Q: The target is a DUF4019 domain-containing protein from an unclassified Polaromonas: MTLMLSFGVSAQPVSSADAAIAVAEQWLTLADADQGGAMWDQSFSFMKEKESRANWATYISTKNRLLGTRAAPRVWAVMEHDVNKAGLPPGEFASVLFYAPFANSRGWEKVAVYWDRDRWVPVGYLYGVGQPAAQQPAR

The starting minibinder is: SSSSRKRLRLRMTPEEIEAALAAGRRSSRRSRFRWRDADDDDEEEEAIMASARRSARFLSGGFVILLLLLFSS

A: All structures and binding outcomes here are predictions from modeled complexes, not measurements.

Q: Would the binder change Phe63Arg be worth keeping?

A: No, predicted binding declines. Phe63 rests against the target's Met47, Lys50, Glu51 and Trp56, and with arginine the complex becomes uncertain. This partly greasy patch probably accommodates a charged side chain poorly.

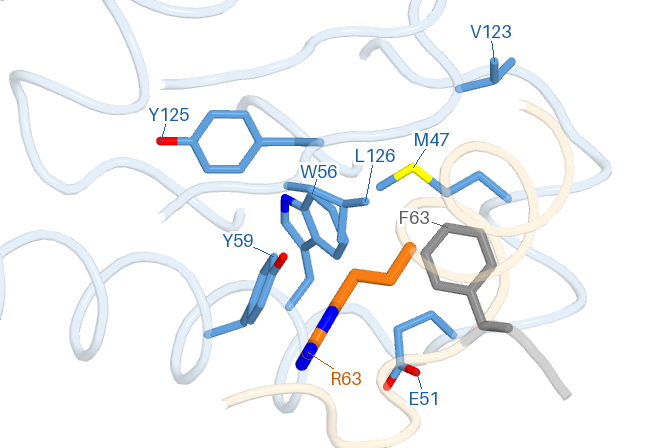
Phe63Arg near target Met47, Glu51 and Trp56, with the old side chain gray, the new one orange and target residues blue. Only one of the repeated predictions is pictured each time, with dashes for its possible hydrogen bonds; some don't hold up in repeat predictions, and the text doesn't count them.

Q: How do Leu21Ile and Leu66Lys together change affinity?

A: They probably lower it sharply. Leu21 sits against target Val75, Tyr99 and Pro132, and Leu66 against target Phe46 and Leu88. No reliable arrangement emerges for the variant. Reshaping the first hydrophobic contact or putting a charge into the second could be responsible.

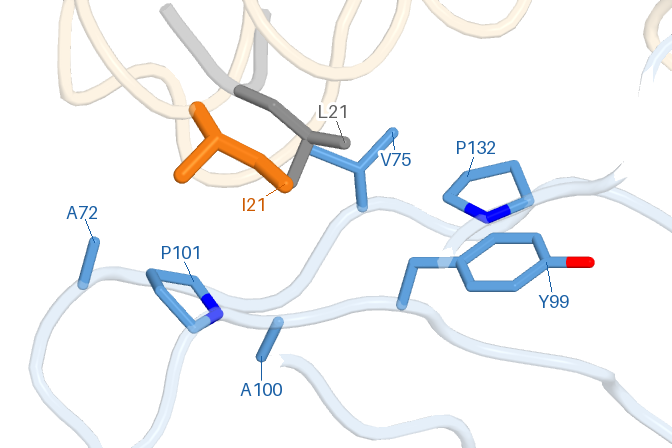
Leu21Ile beside target Val75, Tyr99 and Pro132.

Q: Tell me if Arg11Glu compromises binding.

A: No, modeled binding is intact. Both side chains lie against target Val78 from the binder's strand, so charge seems unimportant here. Some polar contacts appear elsewhere without a net benefit.

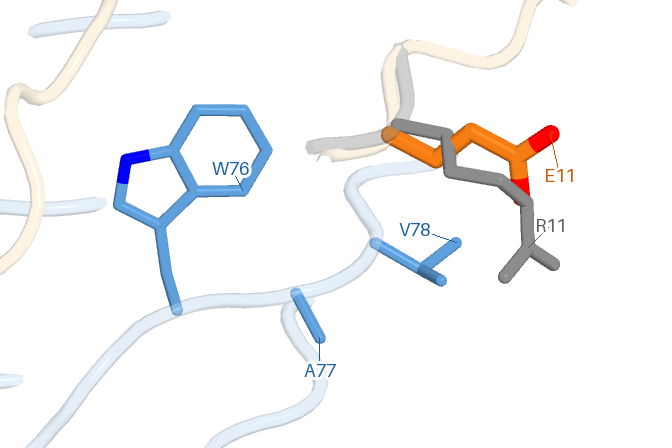
Arg11Glu beside target Trp76, Ala77 and Val78.

Q: Does Leu8Ile bind less well than the best design so far?

A: No, it is predicted to bind about as well. This strand position hydrogen-bonds to target His81 backbone to backbone, which isoleucine also does.

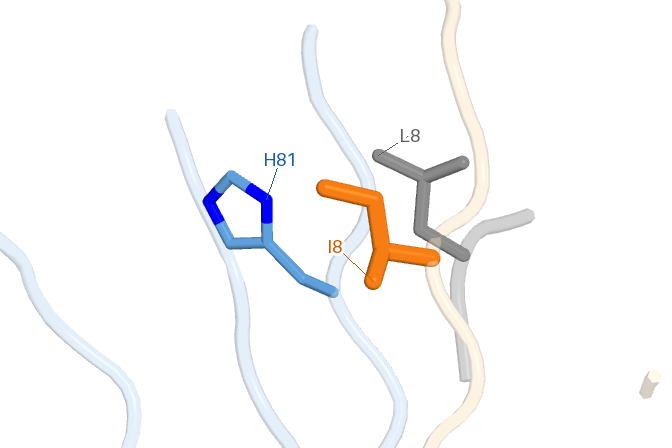
Leu8Ile next to target His81.

Q: What are Arg26Gln, Glu45Trp and Ser51Glu likely to do to binding?

A: Likely little. Position 26 trades a salt bridge with target Glu25 for contact with Val75 and Trp76. Trp45 escapes possible repulsion from target Glu80 but forfeits a salt bridge to Lys110, while Glu51 gains a hydrogen bond to target Val129's backbone. Gains and losses may cancel.

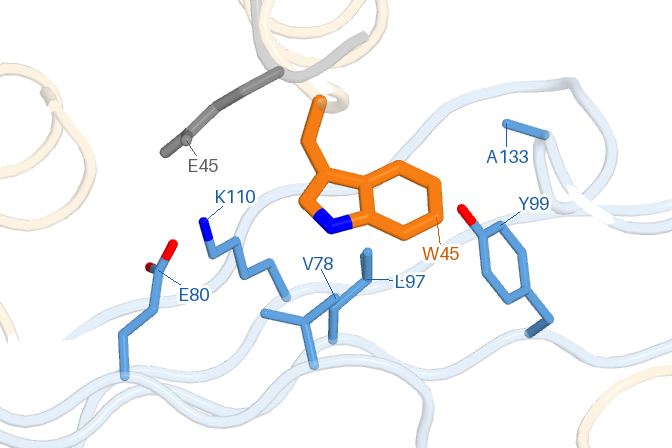
Glu45Trp near target Val78, Glu80 and Lys110.

Q: After Leu8Met and Arg25Ser, how well does this binder bind?

A: Probably about as well as before. Met8 keeps the backbone bond to target His81, and loop position 25 only grazes target Pro73 and Val75 with either side chain. The starting sequence remains the best design so far.

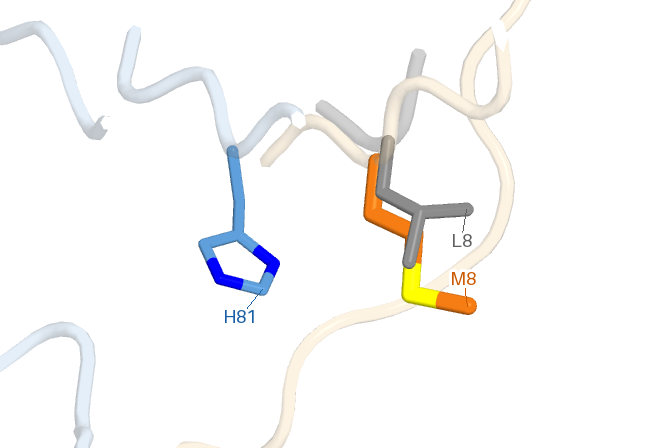
Leu8Met next to target His81.

Q: Would Glu44Arg with Leu67Ala be worth keeping?

A: No, computed binding declines, and the binder's placement becomes doubtful. Glu44 has no consistent target contact, whereas Leu67 lies against target Gly124 and Leu126. Losing that hydrophobic bulk is a plausible cause, though the changes aren't separated.

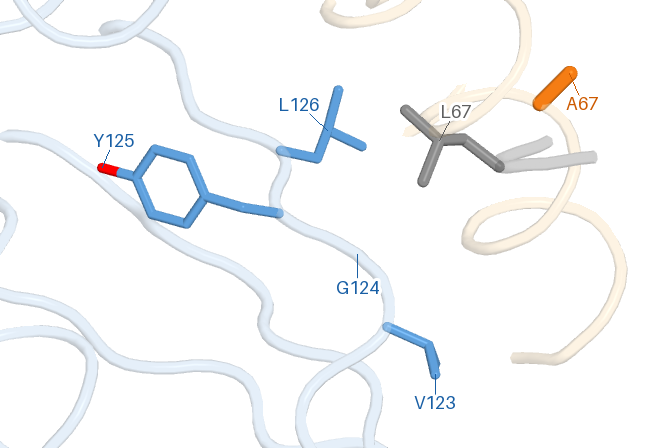
Leu67Ala beside target Gly124 and Leu126.

Q: How does Leu67Tyr alone change affinity?

A: It probably lowers it, again leaving the complex unresolved. With both a smaller and a larger replacement faring poorly, the surface at target Gly124 and Leu126 may need something close to leucine's shape.

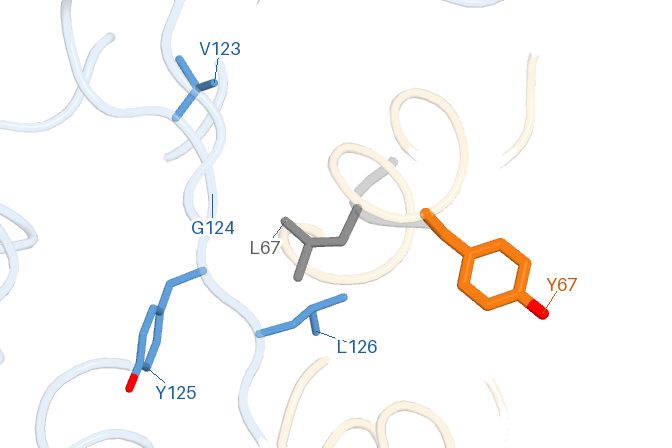
Leu67Tyr beside target Gly124 and Leu126.

Q: Tell me if Ser55Ala with Gly62Ala compromises binding.

A: It doesn't; the pair greatly strengthens predicted binding and is carried forward. Position 55 gives up a hydrogen bond to target Tyr127's backbone and settles against Tyr59, while binder Ser51 takes over that bond. Ala62 just brushes target Lys50, where glycine had no steady contact. Both changes lie in helices, which alanine tends to stabilize, but neither can be credited alone.

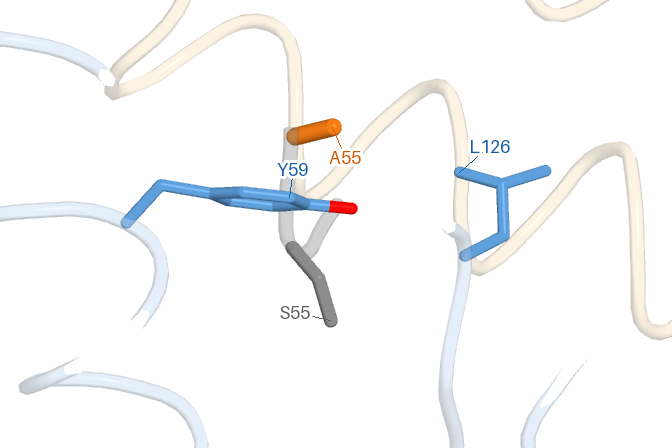
Ser55Ala near target Tyr59 and Leu126.

Q: Does adding Arg30Ala make it bind less well than the best design so far?

A: No, it binds better in the prediction, so this change is kept too. Arg30 has no lasting target contact. Ala30 nestles against target Ala17 and Trp76, and its backbone hydrogen-bonds to Asp18. The smaller side chain apparently lets this loop approach more closely.

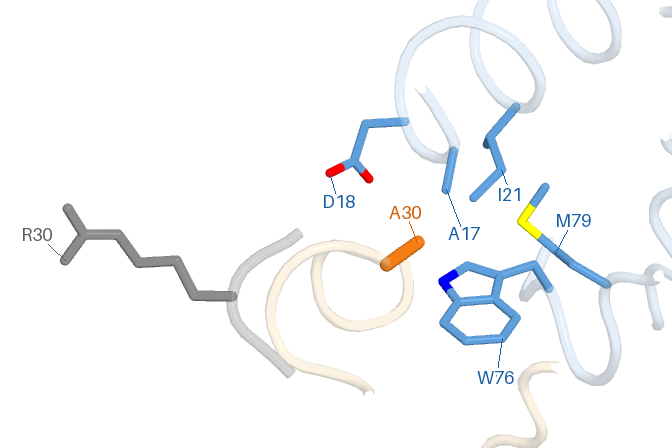
Arg30Ala near target Ala17, Asp18 and Trp76.

Q: What are Glu18Phe, Glu44Gln and Leu67Lys likely to do to binding?

A: Likely diminish it greatly, with no dependable complex. In the best design so far, Glu18 forms a salt bridge with target Arg106, and Glu44 hydrogen-bonds to target Tyr99. Phenylalanine cannot make that bridge, and lysine brings charge to the nonpolar contact with target Leu126. Any of these changes could contribute.

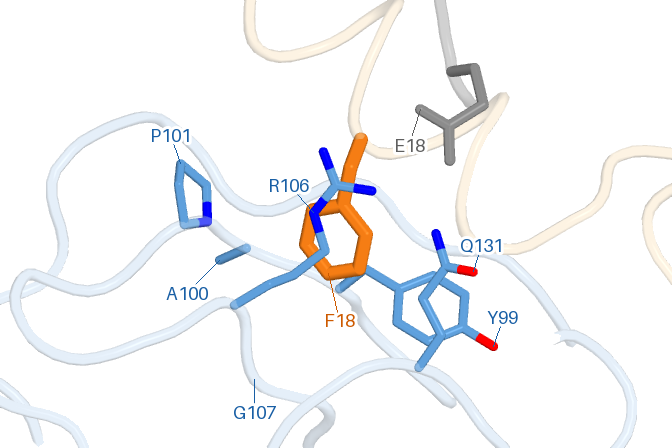
Glu18Phe near target Tyr99, Pro101 and Arg106.

Q: After Leu8Pro, Ala47Val and Leu67Glu, how well does it bind?

A: Probably far less well, and its position is unclear. Proline lacks an amide hydrogen and could disrupt strand pairing at target His81. Valine adds bulk where Ala47 meets target Ala133, and glutamate puts charge beside target Leu126. Their separate effects are unknown.

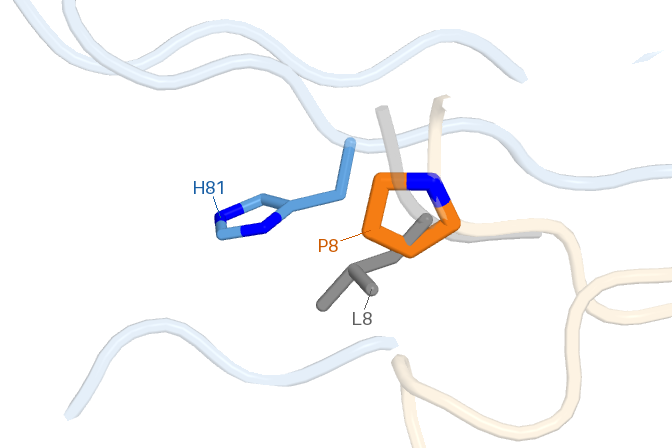
Leu8Pro next to target His81.

Q: Would Gly24Phe, Phe71His and Ser72Asp be worth keeping?

A: No, predicted binding falls steeply, and no convincing fit remains. Phe71 nestles among target Ser95, Lys110, Val111, Ala112 and Gly124 through Leu126, a site that may suit polar histidine poorly. Gly24 only skims target Ala72 and Pro73, and Ser72 bonds to target Lys85 through its backbone. Phe71His is the leading suspect, but isn't isolated.

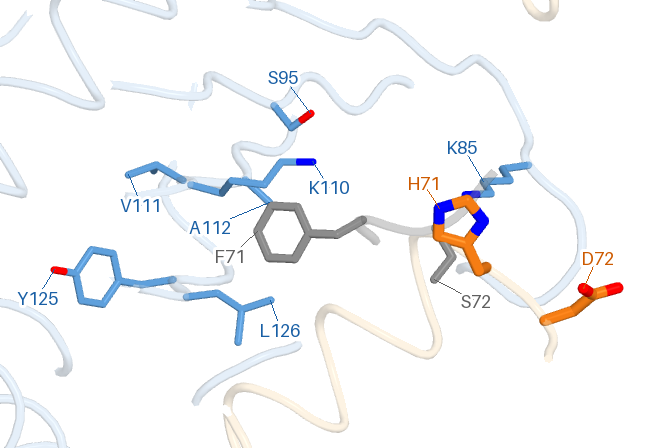
Phe71His and Ser72Asp near target Lys85, Lys110, Ala112 and Leu126.

Q: How does Phe58Gly change affinity?

A: It probably leaves it unchanged. Position 58 hydrogen-bonds to target Asn55 through its backbone, and glycine preserves that bond. The ring appears dispensable.

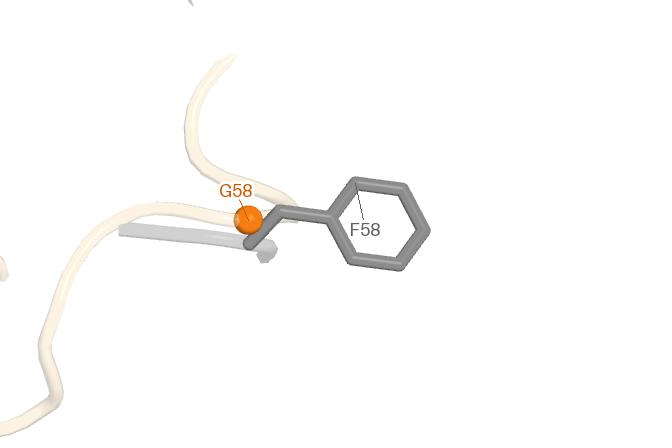
Phe58Gly, with no target residue close enough to be drawn.

Q: Tell me if Arg11Glu, Met12Leu and Arg54Glu together compromise binding.

A: They don't; modeled binding strengthens, and they are all carried forward. Glu11 still touches target Val78. Leu12 keeps methionine's contact with target Trp76 and its backbone bond to Ala77. Position 54 has no steady target contact either way. Binder Ser51 gains contact with target Leu126, but the contacts don't clearly explain the improvement.

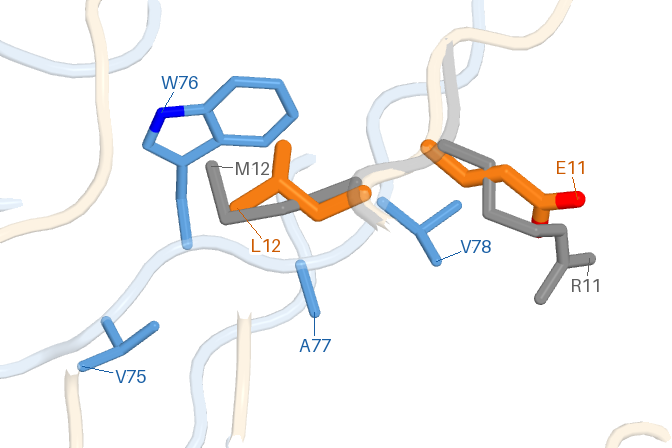
Met12Leu and Arg11Glu along target Trp76, Ala77 and Val78.

Q: Does Phe63Val bind less well than the best design so far?

A: No, it is expected to bind about as well. Valine retains target Lys50 and Glu51 but loses Met47 and Trp56, while binder Leu66 picks up Met47. Given the earlier arginine result, nonpolar character may matter more here than a ring.

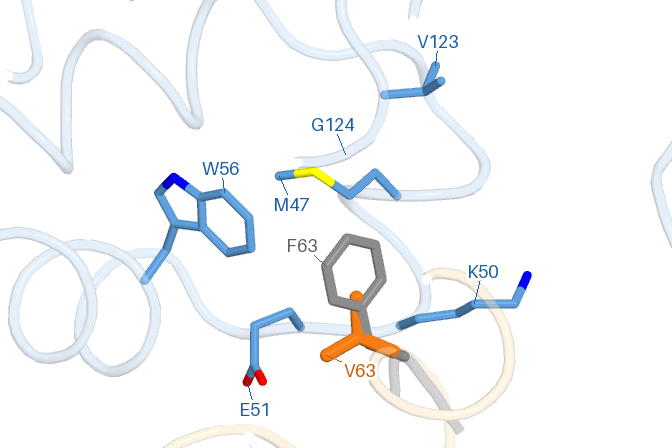
Phe63Val near target Met47, Lys50, Glu51 and Trp56.

Q: What's Ala47Met likely to do to binding?

A: Likely nothing much. Alanine hardly reaches target Trp108, while methionine lies against both Trp108 and Pro132. The added contact brings no clear predicted gain, so Ala47 stays.

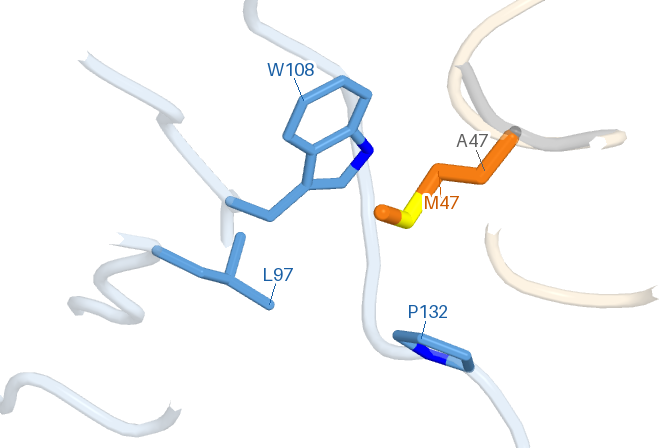
Ala47Met near target Trp108 and Pro132.

Q: After Leu21Ile alone, how well does it bind?

A: Probably less well than before. Isoleucine keeps target Val75 and reaches Arg106, but loses leucine's contacts with Tyr99 and Pro132. Binder Arg7 also loses its salt bridge to target Asp82. Branching close to the backbone seems to fit this site poorly, which may also account for part of the earlier loss alongside Leu66Lys.

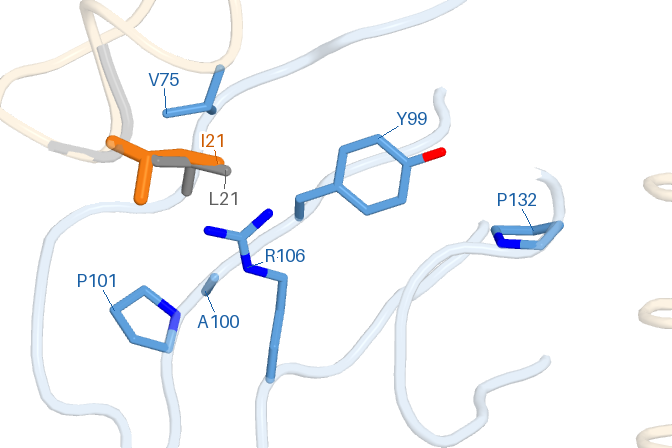
Leu21Ile near target Val75, Tyr99, Arg106 and Pro132.

Q: Which design is best overall?

A: The one carrying Arg11Glu, Met12Leu, Arg30Ala, Arg54Glu, Ser55Ala and Gly62Ala. It is predicted to bind far better than the start, with a confidently modeled interface: SSSSRKRLRLELTPEEIEAALAAGRRSSRASRFRWRDADDDDEEEEAIMASAREAARFLSGAFVILLLLLFSS

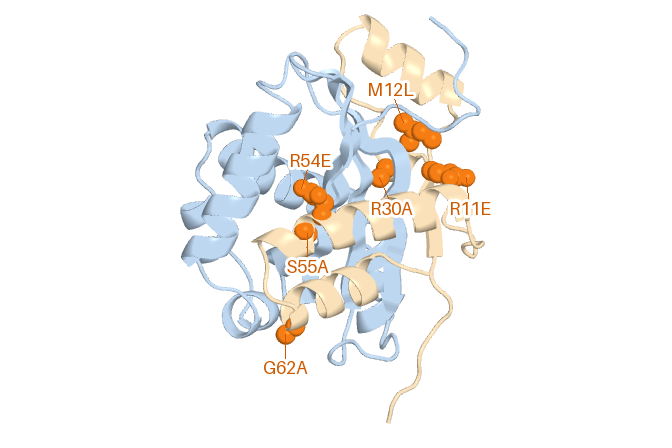
The final complex, with the target pale blue, the binder pale orange and side chains that differ from the start as orange spheres.

Q: What does this target want from a binder?

A: The predictions favor backbone pairing of binder positions 8, 10 and 12 with target His81, Met79 and Ala77, flanked by salt bridges from binder Arg7 and Arg9 to target Glu80. Position 8 accepts leucine, isoleucine or methionine, and position 11 either charge.

They also favor a nonpolar helix face: phenylalanine or valine at 63 near target Lys50 and Glu51, Leu66 against target Phe46, Leu67 against target Gly124 and Leu126, and Leu70 and Phe71 around target Ala112. On another helix, position 21 prefers leucine against target Val75, Tyr99 and Pro132. Small side chains suit close approaches: alanine helps at 30, beside target Trp76, and as a pair at 55 and 62.

The predictions argue against arginine at 63, tyrosine at 67 and isoleucine at 21. Charges at 66 or 67, alanine at 67, histidine at 71 and proline at 8 also look risky, though each appears only alongside other changes.